# Nanobody mutations against an Rrf2 family transcriptional regulator

The target is an Rrf2 family transcriptional regulator from Verrucomicrobiota, possibly a single domain of it.

Target sequence: MTSHSQTTGYAIEALACLARQRPASMLVREIAAETAIPLPYLSKIFQRLADAGIVESKRGYKGGVRLARPPGKVSLLEIHAAAESSKAGEADEESPRPGTFWQAFQQSYRDKLAAMSLADVFDFEVHT

Starting nanobody, numbered sequentially along the chain: EVQLVESGGGLVQAGGSLRLSCVASGIAFLGLFMAWYRQPPGNERDWVATILVKLTFYADSVKGRFTVSRDNAKNTLYLQMNSLEPEDTATYYCWDQPRNIWGQGTLVTVSS

Structure prediction before any mutation:
């Protein structure tokens, strides 16, 4: 069973993995192996990311994926929006359960996510 | 396999400080999306703090008193807890949120 925060976290880590291989495509299976994210779940995440125009499929065996835009043009807020509600839009049910990260999430936190891009995630991993 | 091990809990008087550590093993780099939760005696786990890359987020009850940080060279997540109150008494857990891996927890007891 998947919580709301798991999907966003998986999406960010999967895209960071893909950004390290740019401009090359990766098989979803390769990303799963490197990130230790369950393959079926990762496949669903990439479907949502593709629907949002963040990644695209490349021709080839087992349908590799690549970034559709430069990492600096993909905000963490966009990744979050795609991962959490790509099919439903923004009309969603009530907040997550009390005491969870997403229940405490506020508009000011959205501004923080909007200000950070996938490039910032990639640069963070490289410098550490 | 990925494992998380918390440490640094203990007994402290109100107003005191503790620093909790969470060491990750079985993975080359500490996850980018990590959190601290706590479970007060007889209650459910409550969110405390989250770190997402460089961004930090805190529950209102700990904002200004607790600081989450990471040391990627040591594969370690930290929670610095200052101005502790008896209501902070709980078992504290670190969580690799995307992988859904929890540590075993470390008990923090704040006496009045």
């Amino acid at each position: 069973m998947t919580s709301h925060s798991q999907t966003t976290g998986y999406a960010i880590e999967a895209l960071a993995c893909l950004a390290r291989q740019r401009p090359a495509s990766m098989l979803v299976r390769e990303i799963a192996a490197e990130t230790a994210i369950p393959l079926p779940y990762l496949s669903k995440i990439f479907q949502r990311l593709a629907d949002a125009g963040i990644v695209e499929s490349k021709r080839g065996y087992k349908g590799g994926v690549r970034l559709a835009r430069p990492p600096g043009k993909v905000s963490l807020l966009e990744i979050h929006a795609a991962a959490e509600s790509s099919k439903a839009g923004e009309a969603d049910e009530e907040s997550p359960r009390p005491g969870t990260f997403w229940q405490a999430f506020q508009q000011s936190y959205r501004d923080k996510l909007a200000a950070m891009s996938l490039a910032d995630v990639f640069d963070f991993e490289v410098h550490t | 396999e990925v494992q998380l091990v918390e440490s640094g809990g203990g007994l402290v008087q109100a107003g005191g400080s503790l620093r909790l550590s969470c060491v990750a093993s079985g993975i080359a780099f500490l996850g980018l999306f990590m959190a601290w939760y706590r479970q007060p005696p007889g209650n459910e786990r409550d969110w405390v703090a989250t770190i997402l890359v460089k961004l930090t987020f805190y529950a209102d009850s700990v904002k200004g008193r607790f600081t989450v940080s990471r040391d990627n060279a040591k594969n370690t997540l930290y929670l610095q807890m200052n101005s502790l109150e008896p209501e902070d008494t709980a078992t504290y857990y670190c969580w690799d949120q995307p992988r859904n891996i929890w540590g075993q927890g470390t008990l923090v007891t704040v006496s009045s």

The structures and the effects of every mutation described here were computed, not measured in an experiment.

## Trial 1: L32S

The first mutation replaced L32, in the nanobody's CDR1, with serine. The mutant ranked worse than the starting design, which remained the incumbent. In the incumbent, L32 lay against the target's E13, F124 and E125, and its backbone hydrogen-bonded to E13. The model gave no reliable placement for the serine version, so its contacts cannot be compared. A likely reason is that serine is too small and polar to replace leucine's greasy contact with F124.

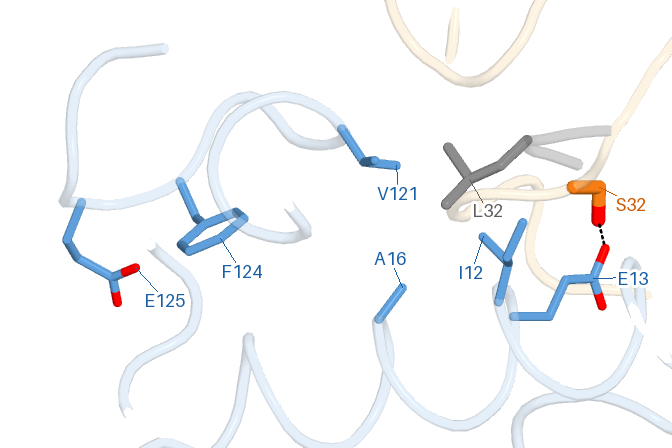
L32S in CDR1, with the old side chain in gray, the new one in orange and target residues including E13, F124 and E125 in blue. These views use one predicted model apiece and draw its polar contacts as dashes; only those that persist from model to model count as bonds in the text.

## Trial 2: L52K

Next, L52 in CDR2 became lysine. This ranked worse, and the incumbent stayed. L52 had touched the target's I12, a purely nonpolar side chain. Again the model could not place the mutant with confidence, so there are no new contacts to read. Lysine's positive charge probably sits poorly beside I12, where leucine offered a simple nonpolar match.

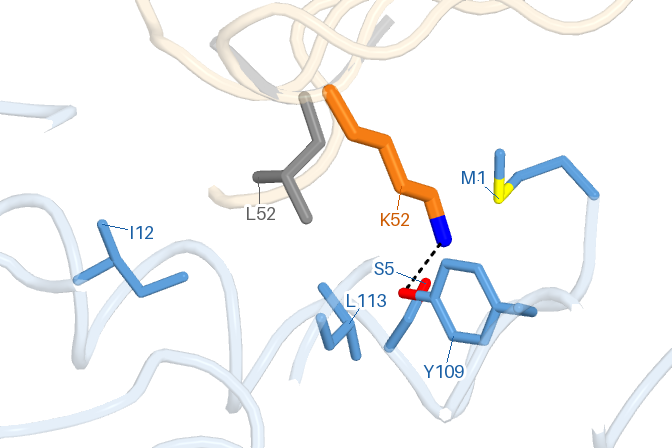
L52K in CDR2, drawn with target residues including I12, Y109 and L113.

## Trial 3: V53P

The neighboring CDR2 residue, V53, was changed to proline. The result ranked worse, leaving the incumbent in place. V53 had nestled against M116, V121 and F124 of the target, a nonpolar group. No dependable pose came out for the mutant. Proline is nonpolar too, so polarity is not the obvious problem; its rigid ring may not suit the shape of the loop here.

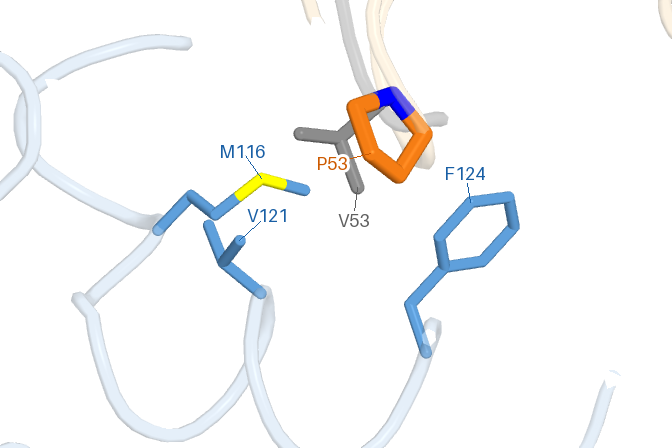
V53P in CDR2, laid onto the earlier design's pose, with the target's M116, V121 and F124.

## Trial 4: F29R

F29, in CDR1, was replaced with arginine. The mutant ranked better and became the new incumbent. The phenylalanine had made no steady contact with the target. The arginine reached E125, resting against it and hydrogen-bonding through its side chain to that residue's backbone. The gain plausibly comes from putting a long, positively charged side chain near an acidic residue, where an aromatic ring had been idle.

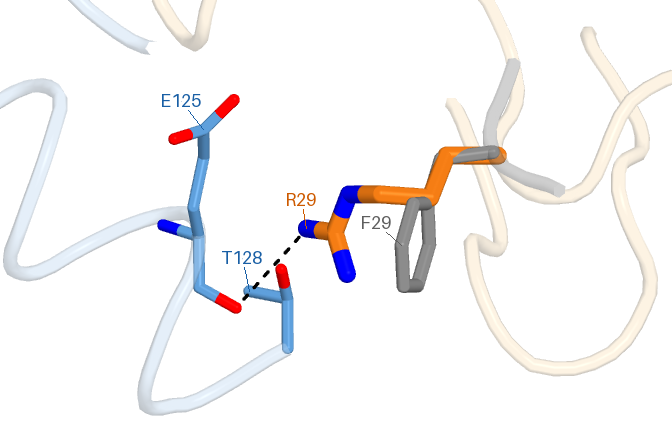
F29R in CDR1, with the target's E125 and T128.

## Trial 5: R29N

The same position was then changed from arginine to asparagine. That ranked worse, so R29 was kept. Asparagine can hydrogen-bond, but here it made no steady contact with the target, and both of the arginine's interactions with E125 were gone. Asparagine is shorter and uncharged, which probably explains why it could not stand in for arginine.

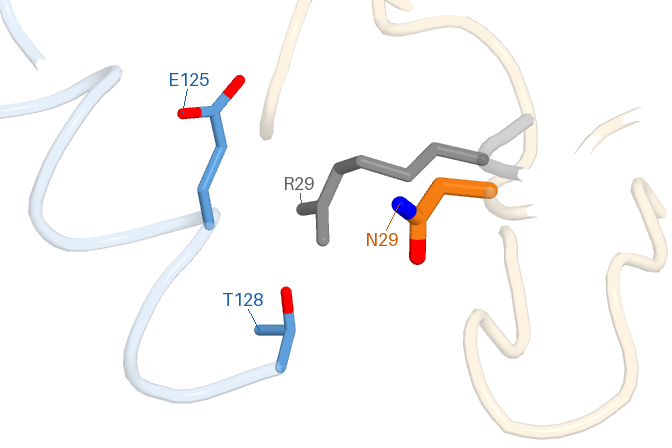
R29N in CDR1, with the target's E125 and T128.

## Trial 6: L52F

Position 52 came up again, this time with leucine changed to phenylalanine. The mutant ranked far worse, and the incumbent was unchanged. L52 was by now making only light contact with the target's I12 and L113. The model offered no trustworthy pose for the phenylalanine, so the contacts do not explain the drop. One possibility is that the bulky ring does not fit the space leucine occupied.

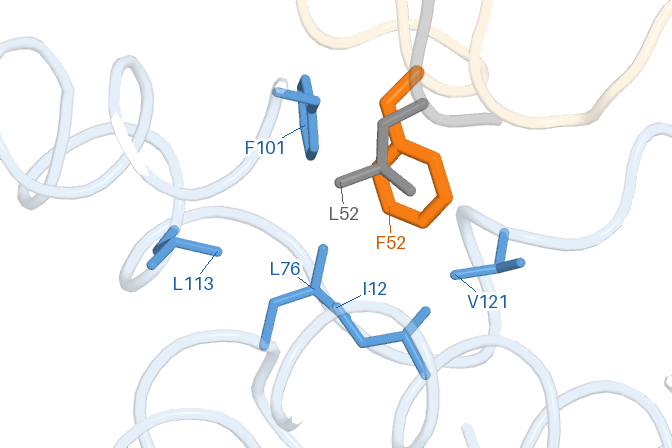
L52F in CDR2, drawn with target residues including I12, F101 and L113.

## Trial 7: L52I

Here L52 became isoleucine, which has the same atoms as leucine but branches closer to the backbone. It ranked far better and became the incumbent. I52 settled against the target's F101 in place of the light touches on I12 and L113. Elsewhere, the binder's L32 picked up I12, the backbone of W47 hydrogen-bonded to the backbone of G99, and the side chain of Q97 hydrogen-bonded to the backbone of S5. The backbone hydrogen bonds from P98 to Q6 and Y10 were lost. The different branching may simply suit F101 better, though the wider rearrangement probably contributed as well.

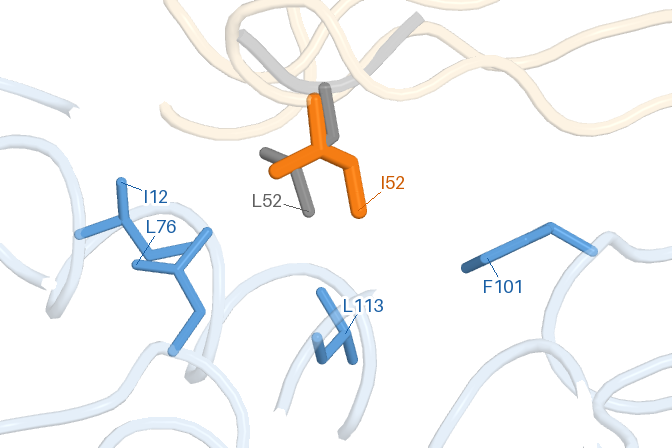
L52I in CDR2, drawn with target residues including I12, F101 and L113.

## Trial 8: L32F

L32 in CDR1 was enlarged to phenylalanine. This ranked worse, and the incumbent stood. Judged by its own contacts, F32 looked good: it kept I12, E13, F124 and E125, added A16 and V121, and held the backbone hydrogen bond to E13. The cost appeared at the binder's R99, which lost its salt bridge with E13 and its hydrogen bond to the backbone of T35. R29 formed a salt bridge with E13 instead. The larger ring may have disturbed this neighboring network, outweighing its extra contacts.

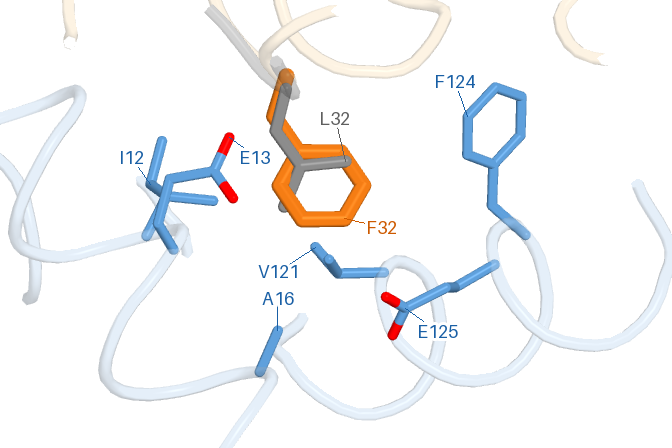
L32F in CDR1, drawn with target residues including I12, E13, V121 and F124.

## Trial 9: F57Y

F57, in CDR2, was changed to tyrosine, which adds a single hydroxyl group. The mutant ranked far worse and was not carried forward. F57 had sat against the target's F101, Y109 and K112; Y57 kept only a faint contact with A104, and the whole pose shifted. The binder's F33 also lost F101 and W102. The added polar group was probably unwelcome in this largely aromatic setting.

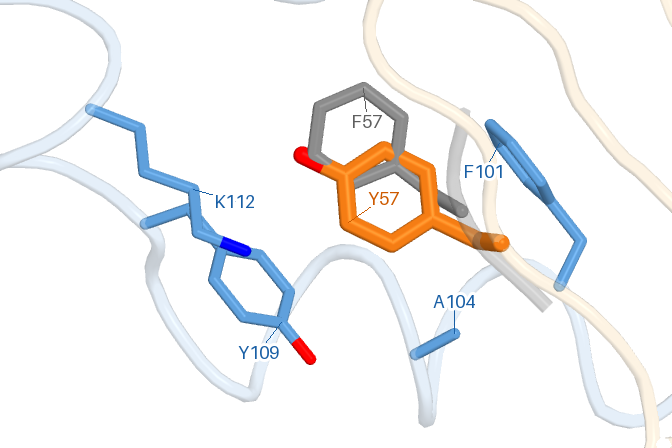
F57Y in CDR2, with the target's F101, A104, Y109 and K112.

## Trial 10: F57I

The same phenylalanine was next replaced with isoleucine. This too ranked far worse, and F57 remained. I57 still touched Y109 and gained F105, but it gave up F101 and K112. The binder's W47 lost its backbone hydrogen bond to G99 and its contact with T100. Isoleucine is nonpolar but lacks a ring, so greasiness alone does not seem to be enough at this position.

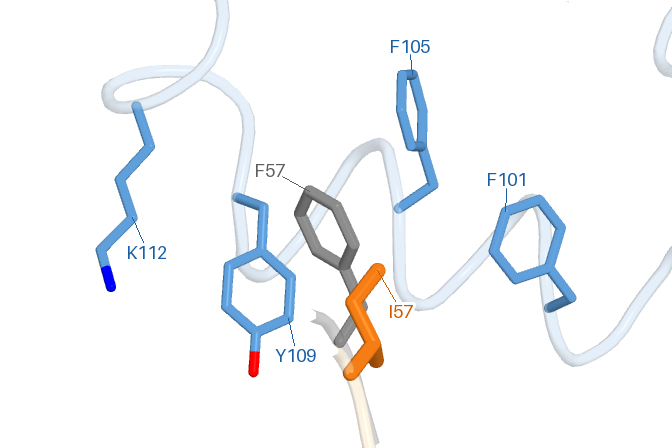
F57I in CDR2, with the target's F101, F105, Y109 and K112.

## Trial 11: F33Y

F33 in CDR1 was changed to tyrosine. The mutant ranked about level with the incumbent, which was retained. F33 had touched the target's G9, F101 and W102, while Y33 held on to G9 alone. In partial exchange, the binder's Q97 gained a hydrogen bond to the backbone of G9, and P98 reached I37. Those gains may have offset the losses.

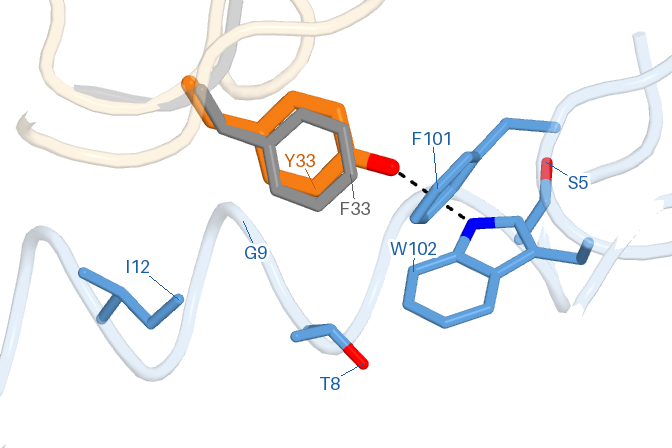
F33Y in CDR1, drawn with target residues including G9, F101 and W102.

## Trial 12: F33R

Arginine was then tried in place of F33. It ranked far worse, so the incumbent was kept. Like tyrosine, R33 kept G9 and lost F101 and W102, but this time the pose shifted and W47 lost its contacts with T100 and F101 along with its backbone hydrogen bond to G99. Since tyrosine lost the same direct contacts without a penalty, the likelier problem is a charged, non-aromatic side chain in this spot.

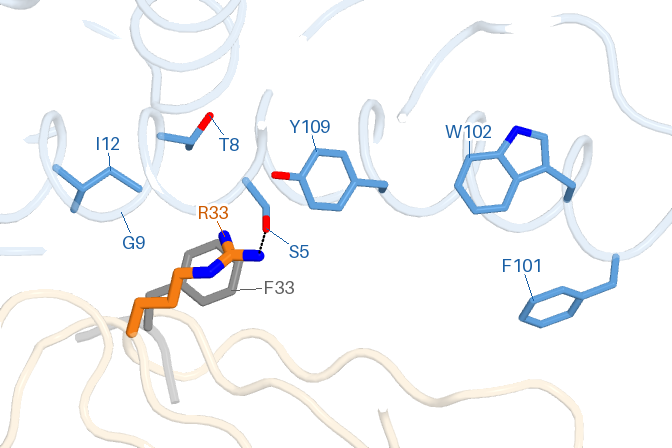
F33R in CDR1, drawn with target residues including G9, F101, W102 and Y109.

## Trial 13: V53I

V53 in CDR2 was extended to isoleucine, one carbon larger. It ranked far worse and was dropped. I53 touched the same three target residues as valine: M116, V121 and F124. The damage showed elsewhere, as the pose shifted, F33 lost F101 and W102, and W47 lost its backbone hydrogen bond to G99. The small increase in bulk may have been enough to push the binder out of place.

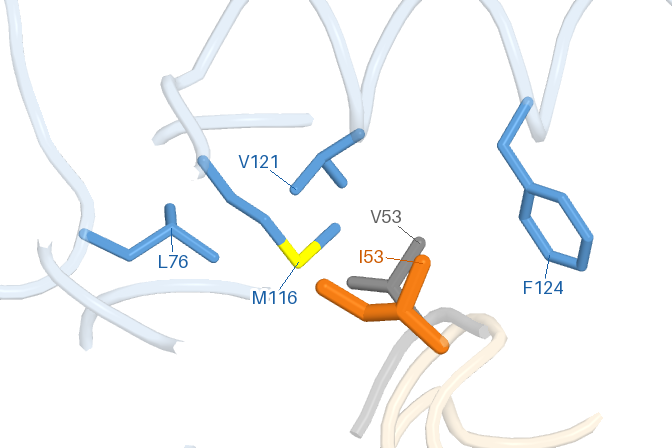
V53I in CDR2, with the target's L76, M116, V121 and F124.

## Trial 14: T50M

T50, also in CDR2, became methionine. The mutant ranked far worse, and the incumbent stayed. Both side chains contacted the target's F101, so the direct contact survived. Around it, though, F33 moved off F101 and onto I12, L32 exchanged I12 for V121, and W47 lost its backbone hydrogen bond to G99. Methionine's greater length may have crowded its neighbors around F101.

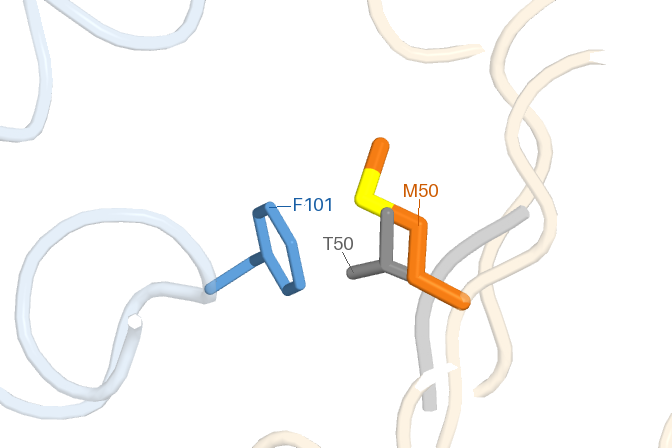
T50M in CDR2, with the target's F101.

## Trial 15: P98L

P98, in CDR3, was changed to leucine. It ranked far worse and was not kept. Locally, leucine did more than proline: it retained G9, Y10 and E13, added Q6, and gained a backbone hydrogen bond to Y10. Meanwhile L32 lost I12, and W47 lost both Y109 and its backbone hydrogen bond to G99. Leucine is more flexible than proline, which might have loosened the loop, but the contacts do not settle the matter.

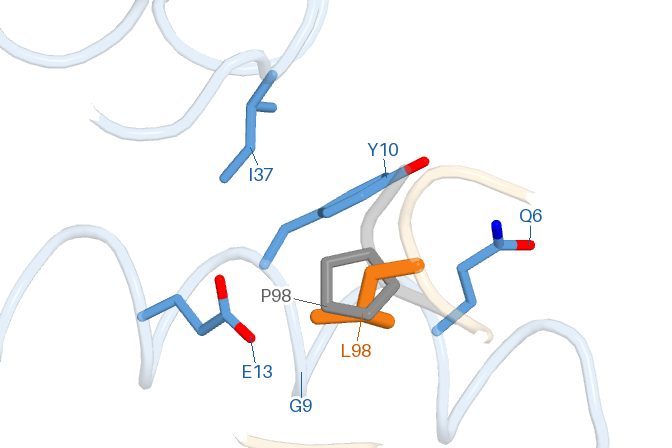
P98L in CDR3, drawn with target residues including Q6, G9, Y10 and E13.

## Trial 16: Q97A

Q97, next door in CDR3, was cut back to alanine. This ranked worse, and Q97 was retained. The glutamine side chain had hydrogen-bonded to the backbone of S5 and Q6 while resting against both; alanine only grazed them. I52 also lost its contact with F101. Alanine has no polar group to make those hydrogen bonds, which probably accounts for much of the loss.

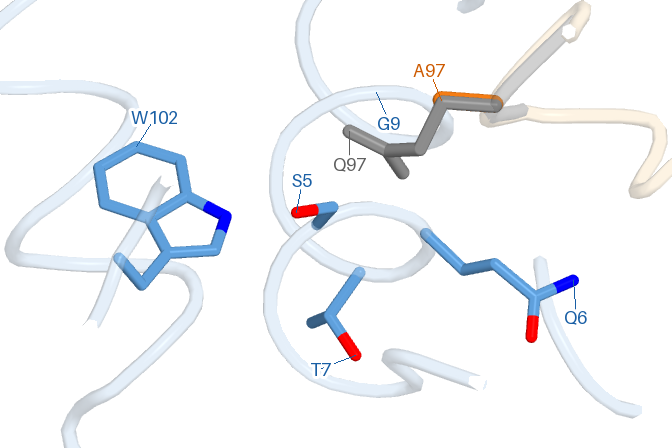
Q97A in CDR3, drawn with target residues including S5, Q6 and G9.

## The best design

The best-ranked design carries F29R/L52I and ranked far better than the start. Its predicted interface is held with moderate confidence.

Final nanobody: EVQLVESGGGLVQAGGSLRLSCVASGIARLGLFMAWYRQPPGNERDWVATIIVKLTFYADSVKGRFTVSRDNAKNTLYLQMNSLEPEDTATYYCWDQPRNIWGQGTLVTVSS

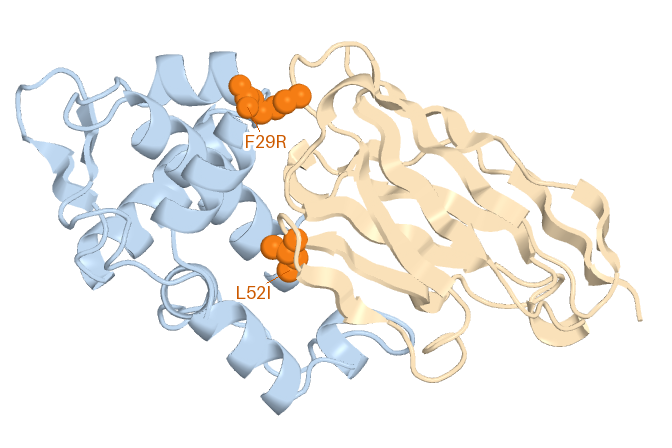
The whole final complex, with the target in pale blue, the binder in pale orange and the side chains that differ from the start as orange spheres.

## What this target wants from a binder

The predictions favor a nonpolar center with polar contacts around it. At position 52, isoleucine against the target's F101 was preferred to leucine, phenylalanine or lysine. Position 57 favored phenylalanine: neither a ring with a hydroxyl nor a nonpolar side chain without a ring could replace it. Position 33 was more forgiving, accepting tyrosine as well as phenylalanine, but not arginine.

Size mattered as much as polarity. Leucine at 32 did better than smaller serine or larger phenylalanine, and valine at 53 did better than proline or isoleucine. T50 and P98 also appear best left alone, though each was tested with only one replacement.

At the edges, polar chemistry helped. Arginine at 29 suited the acidic E125, where asparagine fell short, and Q97 appeared useful for its hydrogen bonds to the backbone of S5 and Q6. R99, which pairs with E13, was never mutated, so its importance is only suggested by the trial in which that pairing was lost.

The main thing to avoid, on these predictions, is judging a mutation by its own contacts alone. Several replacements kept or even added local contacts yet ranked worse, often as W47 lost its link to G99 or neighboring side chains moved away from F101 or I12.